Engineer: The target is the probable tRNA-splicing endonuclease subunit Sen15 from Schizosaccharomyces pombe.

Target sequence: MQHNTFLPNDAVEEQKQNPYYGILRAVETDLRLGQRWCELKVHVLDIDLKTKRPLLSGIPVNGQLKDKLQYVLPLYLQETISIEFLSSVFDSMKKLSLPLVKDARGLSGDEFFLYLGIMCSDSTIVYYKITDGLIKPRQNDEE

Starting minibinder sequence: SKYEGRKFHIEPLPEINGVPIVVPNSFLQMLAEKANNGSISLEELVELNFKEAEEVYKEYLAQN

Analyst: All structures and effects on binding discussed here are computed, not measured.

Engineer: Is the binder's Leu31Val variant predicted to bind less well than the starting design, our first reference?

Analyst: Yes, less well. Leu31, in the binder's first helix, grazes target Tyr128, while the shorter valine makes no lasting contact. Binder Ile10 also loses Tyr128, and binder Val46 loses target Leu77 and Ile118, so leucine may support the surrounding packing.

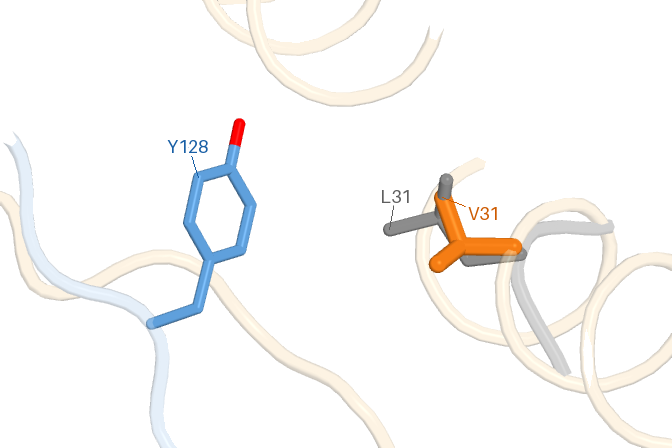
Leu31Val beside target Tyr128, with the old side chain gray, the new one orange and the target blue. Here and below, any dashes link polar atoms that lie close in one sampled model; a bond that most other predictions lack is treated as absent in the text.

Engineer: With Arg6Leu+Phe8Asn+Ala35Trp, would you expect a stronger or weaker binder?

Analyst: Weaker, with no reliable placement on the target. In the reference, binder Arg6 forms salt bridges with target Asp91 and Asp132, and its loop neighbour Phe8 nestles against target Ile83, Leu86 and Phe90. Losing that charge and aromatic surface could hurt, as could tryptophan's bulk, but the effects cannot be separated.

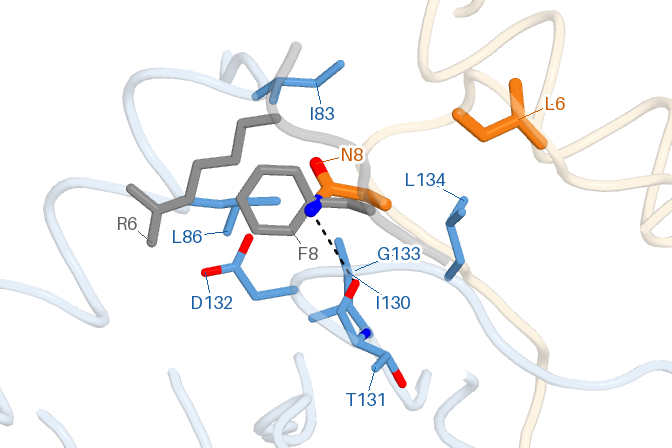
Arg6Leu+Phe8Asn with target Ile83, Leu86 and Asp132.

Engineer: Does His9Val+Pro12Glu improve or worsen predicted binding?

Analyst: It worsens it. In the binder's strand, His9 makes a backbone hydrogen bond with target Thr131, and Pro12 rests against target Tyr128. A charged glutamate may suit that ring poorly, though this candidate's geometry is too uncertain to blame either mutation.

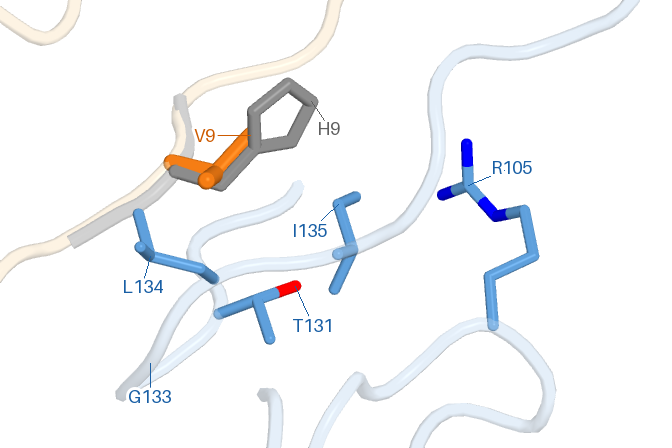
His9Val with target Thr131, Gly133 and Ile135.

Engineer: Does the His9Gly variant still hold onto the target as well?

Analyst: Yes, about as well in the prediction, so the reference stays. Glycine gives up histidine's contact with target Ile135, but keeps the backbone bond to Thr131 and adds one to Gly133. This position seems to work mainly through its backbone.

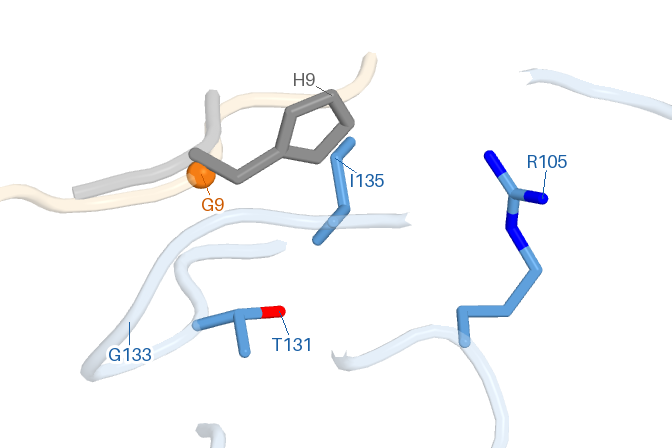
His9Gly with target Thr131, Gly133 and Ile135.

Engineer: Is Leu42Met predicted to bind more strongly?

Analyst: No, it appears comparable, and leucine stays. From the binder's second helix, Leu42 fits among target Leu75, Leu77, Ile81 and Ile118. Methionine keeps these contacts and reaches target Tyr76, suggesting that either hydrophobic side chain fills this patch adequately.

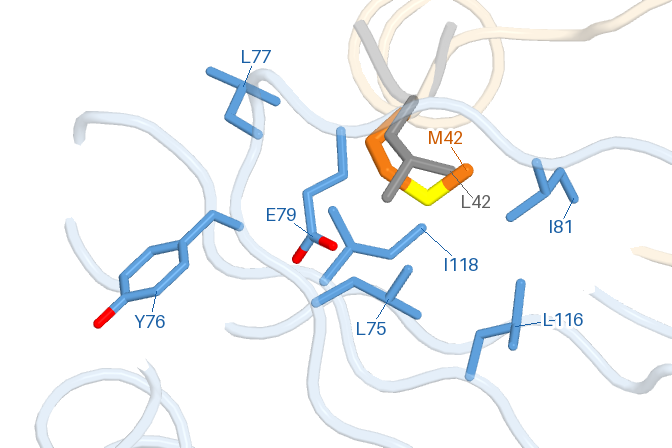
Leu42Met among target Leu75, Tyr76, Leu77, Ile81 and Ile118.

Engineer: Is Ser41Tyr likely to reinforce the interaction?

Analyst: No, it is predicted to leave it as is. This binder loop serine only skims target Glu79 and Thr80. Tyrosine settles against Thr80, but binder Tyr3 loses target Glu84 and Ser87, perhaps offsetting the gain. Serine remains.

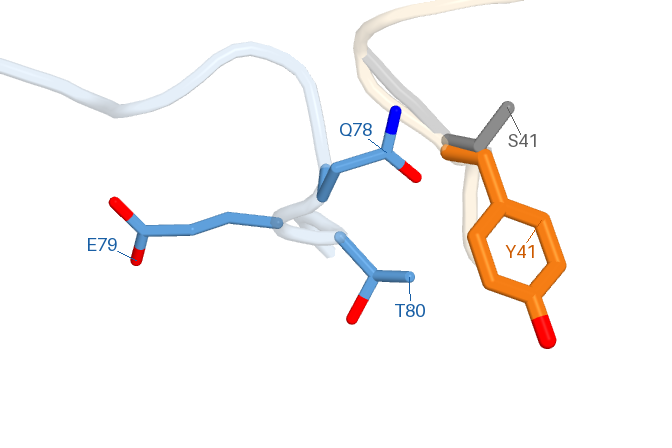
Ser41Tyr with target Gln78, Glu79 and Thr80.

Engineer: Would Lys7Arg+His9Gly+Asn25Asp bind less well than the reference?

Analyst: Yes, predicted binding falls, and the bound arrangement is uncertain. Binder Lys7 originally lies against target Leu134, and binder Asn25, in the first helix, hydrogen-bonds to target Arg138. Since His9Gly alone is neutral, suspicion falls on the other mutations or the combination.

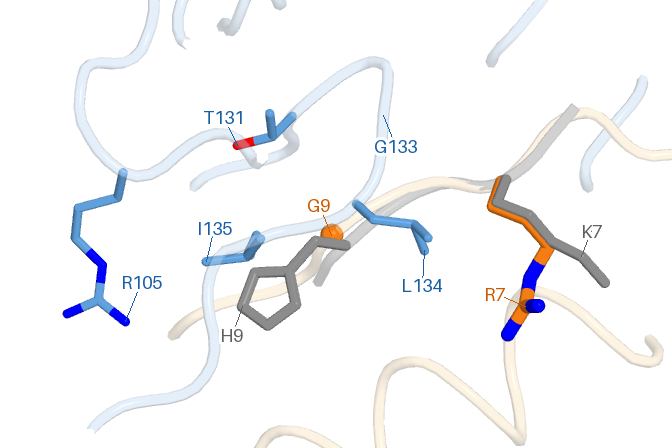
Lys7Arg+His9Gly with target Thr131, Gly133, Leu134 and Ile135.

Engineer: Would you call His9Ser+Ile16Val+Phe50Arg a stronger or weaker binder?

Analyst: Stronger, by prediction, and it becomes the reference. Binder Ser9 keeps the backbone bond to target Thr131, adds one to Gly133, and offers its hydroxyl to the target backbone at Gly133 and Ile135. Nearby, binder Glu11 gains a salt bridge with target Lys129. Binder Val16 loses isoleucine's loop contacts with target Gln35 and Tyr127, while binder position 50 has no lasting contact either way. No single mutation can take the credit.

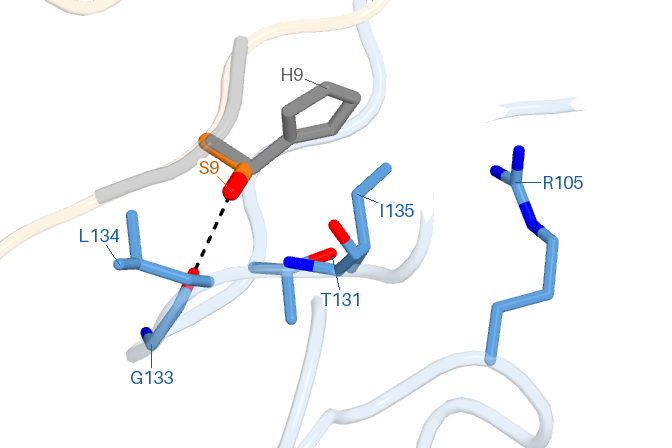
His9Ser with target Thr131, Gly133 and Ile135.

Engineer: Can you tell me whether Ser9Gly improves or worsens binding?

Analyst: Neither; the prediction looks neutral, so Ser9 stays. The hydroxyl's bonds disappear, while backbone pairing with target Thr131 and Gly133 survives. The serine side chain therefore seems dispensable.

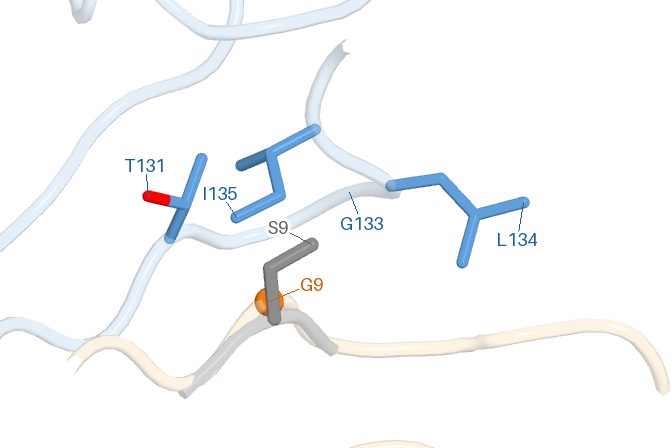
Ser9Gly with target Thr131, Gly133 and Ile135.

Engineer: Does Ile40Leu+Ser41Tyr+Leu45Phe hold on as well as the reference?

Analyst: No, it is predicted to hold on far less well, without a dependable bound structure. In the reference, binder Ile40 meets target Ile81 through both packing and a backbone bond, and binder Leu45 leans on target Tyr128 from the second helix. Ser41Tyr is tolerated in the starting design, so altered branching at 40 or extra bulk at 45 may spoil a close fit.

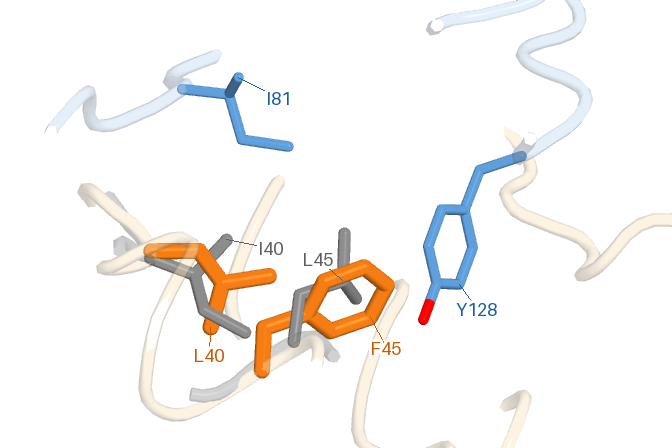
Ile40Leu+Leu45Phe with target Ile81 and Tyr128.

Engineer: Is Ser9Leu+Val23Gln+Glu43Trp predicted to bind more strongly?

Analyst: No, far more weakly. The original binder residues all make backbone hydrogen bonds to the target: Ser9 to Thr131 and Gly133, Val23 to Arg138, and Glu43 to Leu77. Larger side chains might obstruct such close approaches, but the candidate cannot be positioned well enough to tell.

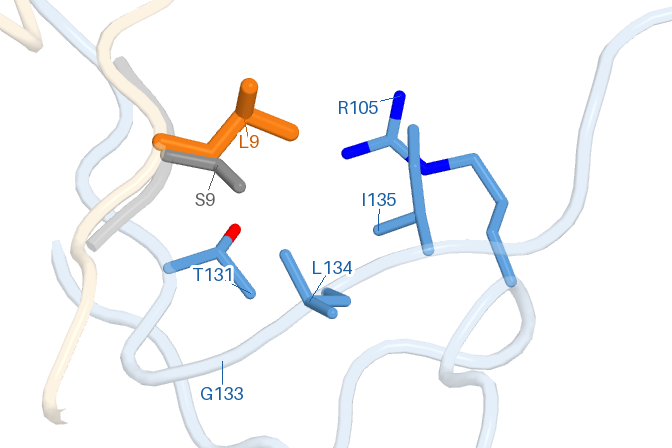
Ser9Leu with target Thr131, Gly133 and Ile135.

Engineer: Is the interaction likely to be reinforced by Ala35Val?

Analyst: Yes, that is the prediction, and valine joins the reference. In the binder's first helix, alanine brushes target Ser82 and Ile83, and valine extends that light touch to Ile81 and Leu86. It may cover this largely hydrophobic patch better, though such faint contacts explain little.

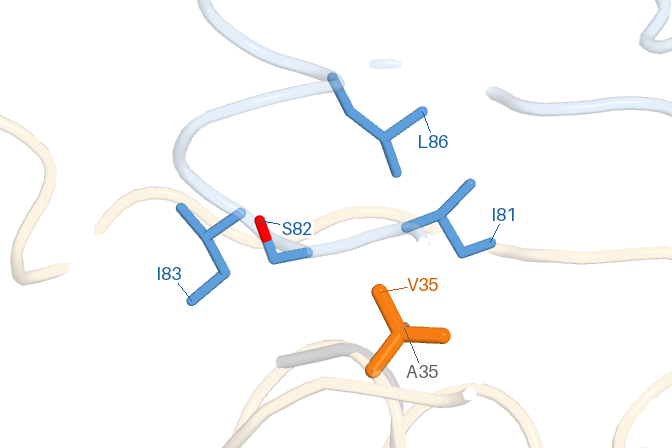
Ala35Val with target Ile81, Ser82, Ile83 and Leu86.

Engineer: Does the Pro24His variant bind less well than this reference?

Analyst: No, it is predicted to bind slightly better and is carried forward. This binder loop position only grazes the target, at Arg138, Asp141 and Glu142 with proline, and at Glu142 and Glu143 with histidine. The benefit may be indirect, since binder Glu11, Ile21 and Leu28 all gain contact with target Arg138.

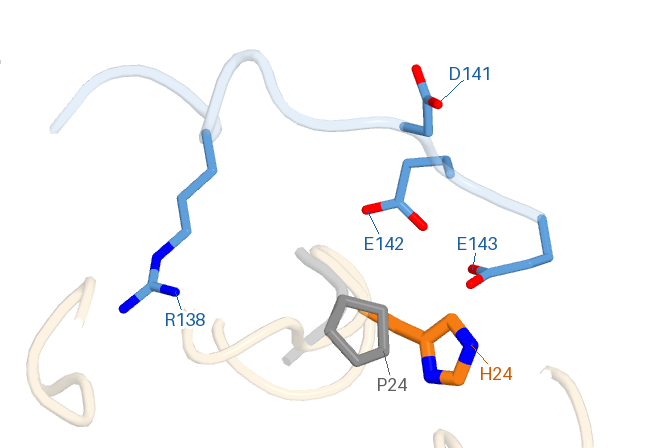
Pro24His with target Arg138, Asp141, Glu142 and Glu143.

Engineer: Would Ser9Gly+Val35Leu+Asn49Ser give a stronger or weaker binder?

Analyst: Stronger as modelled, making it the new reference. Where binder Val35 now sits against target Ile81, the longer leucine also engages Ser82 and Leu86. Binder Ser49, in the second helix, keeps asparagine's contact with target Tyr128 and adds a hydrogen bond to it. Binder Gly9 preserves the strand pairing. Fuller packing and the new bond could both contribute.

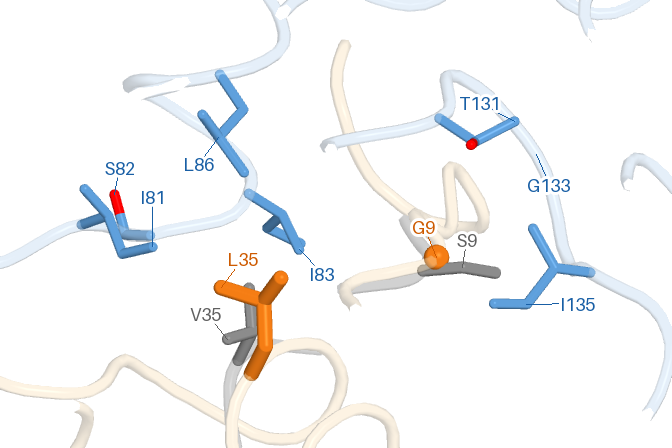
Ser9Gly+Val35Leu with target Ile81, Ser82, Leu86, Thr131 and Gly133.

Engineer: Does Val16Ile+His24Pro improve or worsen binding?

Analyst: It improves predicted binding, and both mutations are kept. Each restores a starting loop residue in the binder. Ile16 has no lasting contact where valine skimmed target Gln35, and Pro24 trades a light touch on target Glu143 for Arg138 and Asp141. Binder Val22 and Val23 engage target Arg138 as binder Leu28 lets go. These contacts do not clearly explain the gain, and histidine's earlier slight advantage suggests that either context matters or Ile16 compensates.

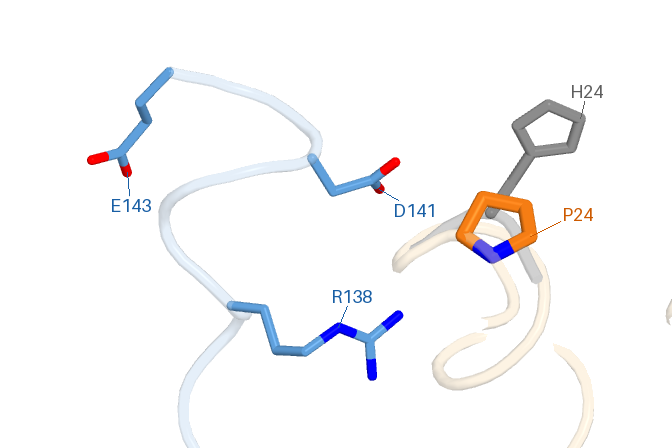
His24Pro with target Arg138, Asp141 and Glu143.

Engineer: Which candidate is best overall?

Analyst: This one, predicted to bind far better than the start. It carries His9Gly+Ala35Leu+Asn49Ser+Phe50Arg.

Its sequence is: SKYEGRKFGIEPLPEINGVPIVVPNSFLQMLAEKLNNGSISLEELVELSRKEAEEVYKEYLAQN

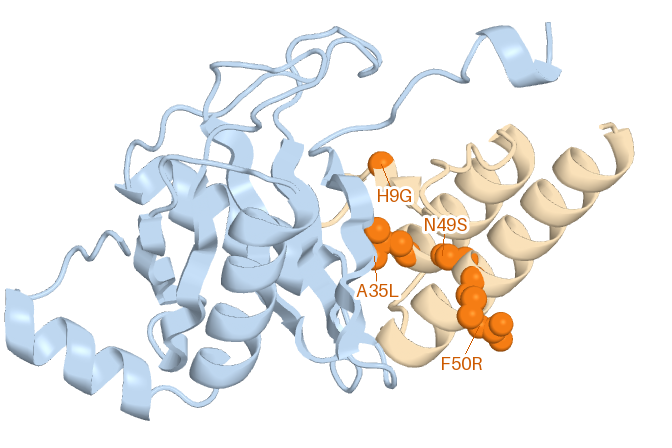
The final complex, with the target pale blue, the binder pale orange and side chains that differ from the start as orange spheres.

Engineer: What does this target want from a binder?

Analyst: The predictions favor backbone pairing between binder residues 7 to 13 and the target stretch from Tyr127 to Gly133, with glycine sufficient at binder position 9. Alongside it, the best design keeps aromatic Phe8 against target Ile83, Leu86 and Phe90, positive Arg6 by target Asp91 and Asp132, and negative Glu11 by target Arg105 and Arg138. Its polar Asn25 bonds to target Arg138 and Asp141.

They also favor aliphatic binder side chains: Leu35 and Ile40 at target Ile81, leucine or methionine at 42 by target Leu75 and Ile118, and Leu45 at target Tyr128, where binder Ser49 supplies a hydrogen bond. They argue against shortening binder Leu31 to valine. With less certainty about individual mutations, they also disfavor combinations that remove the binder's Arg6 and Phe8, reshape Ile40 and Leu45, or add bulk at positions 9, 23 and 43.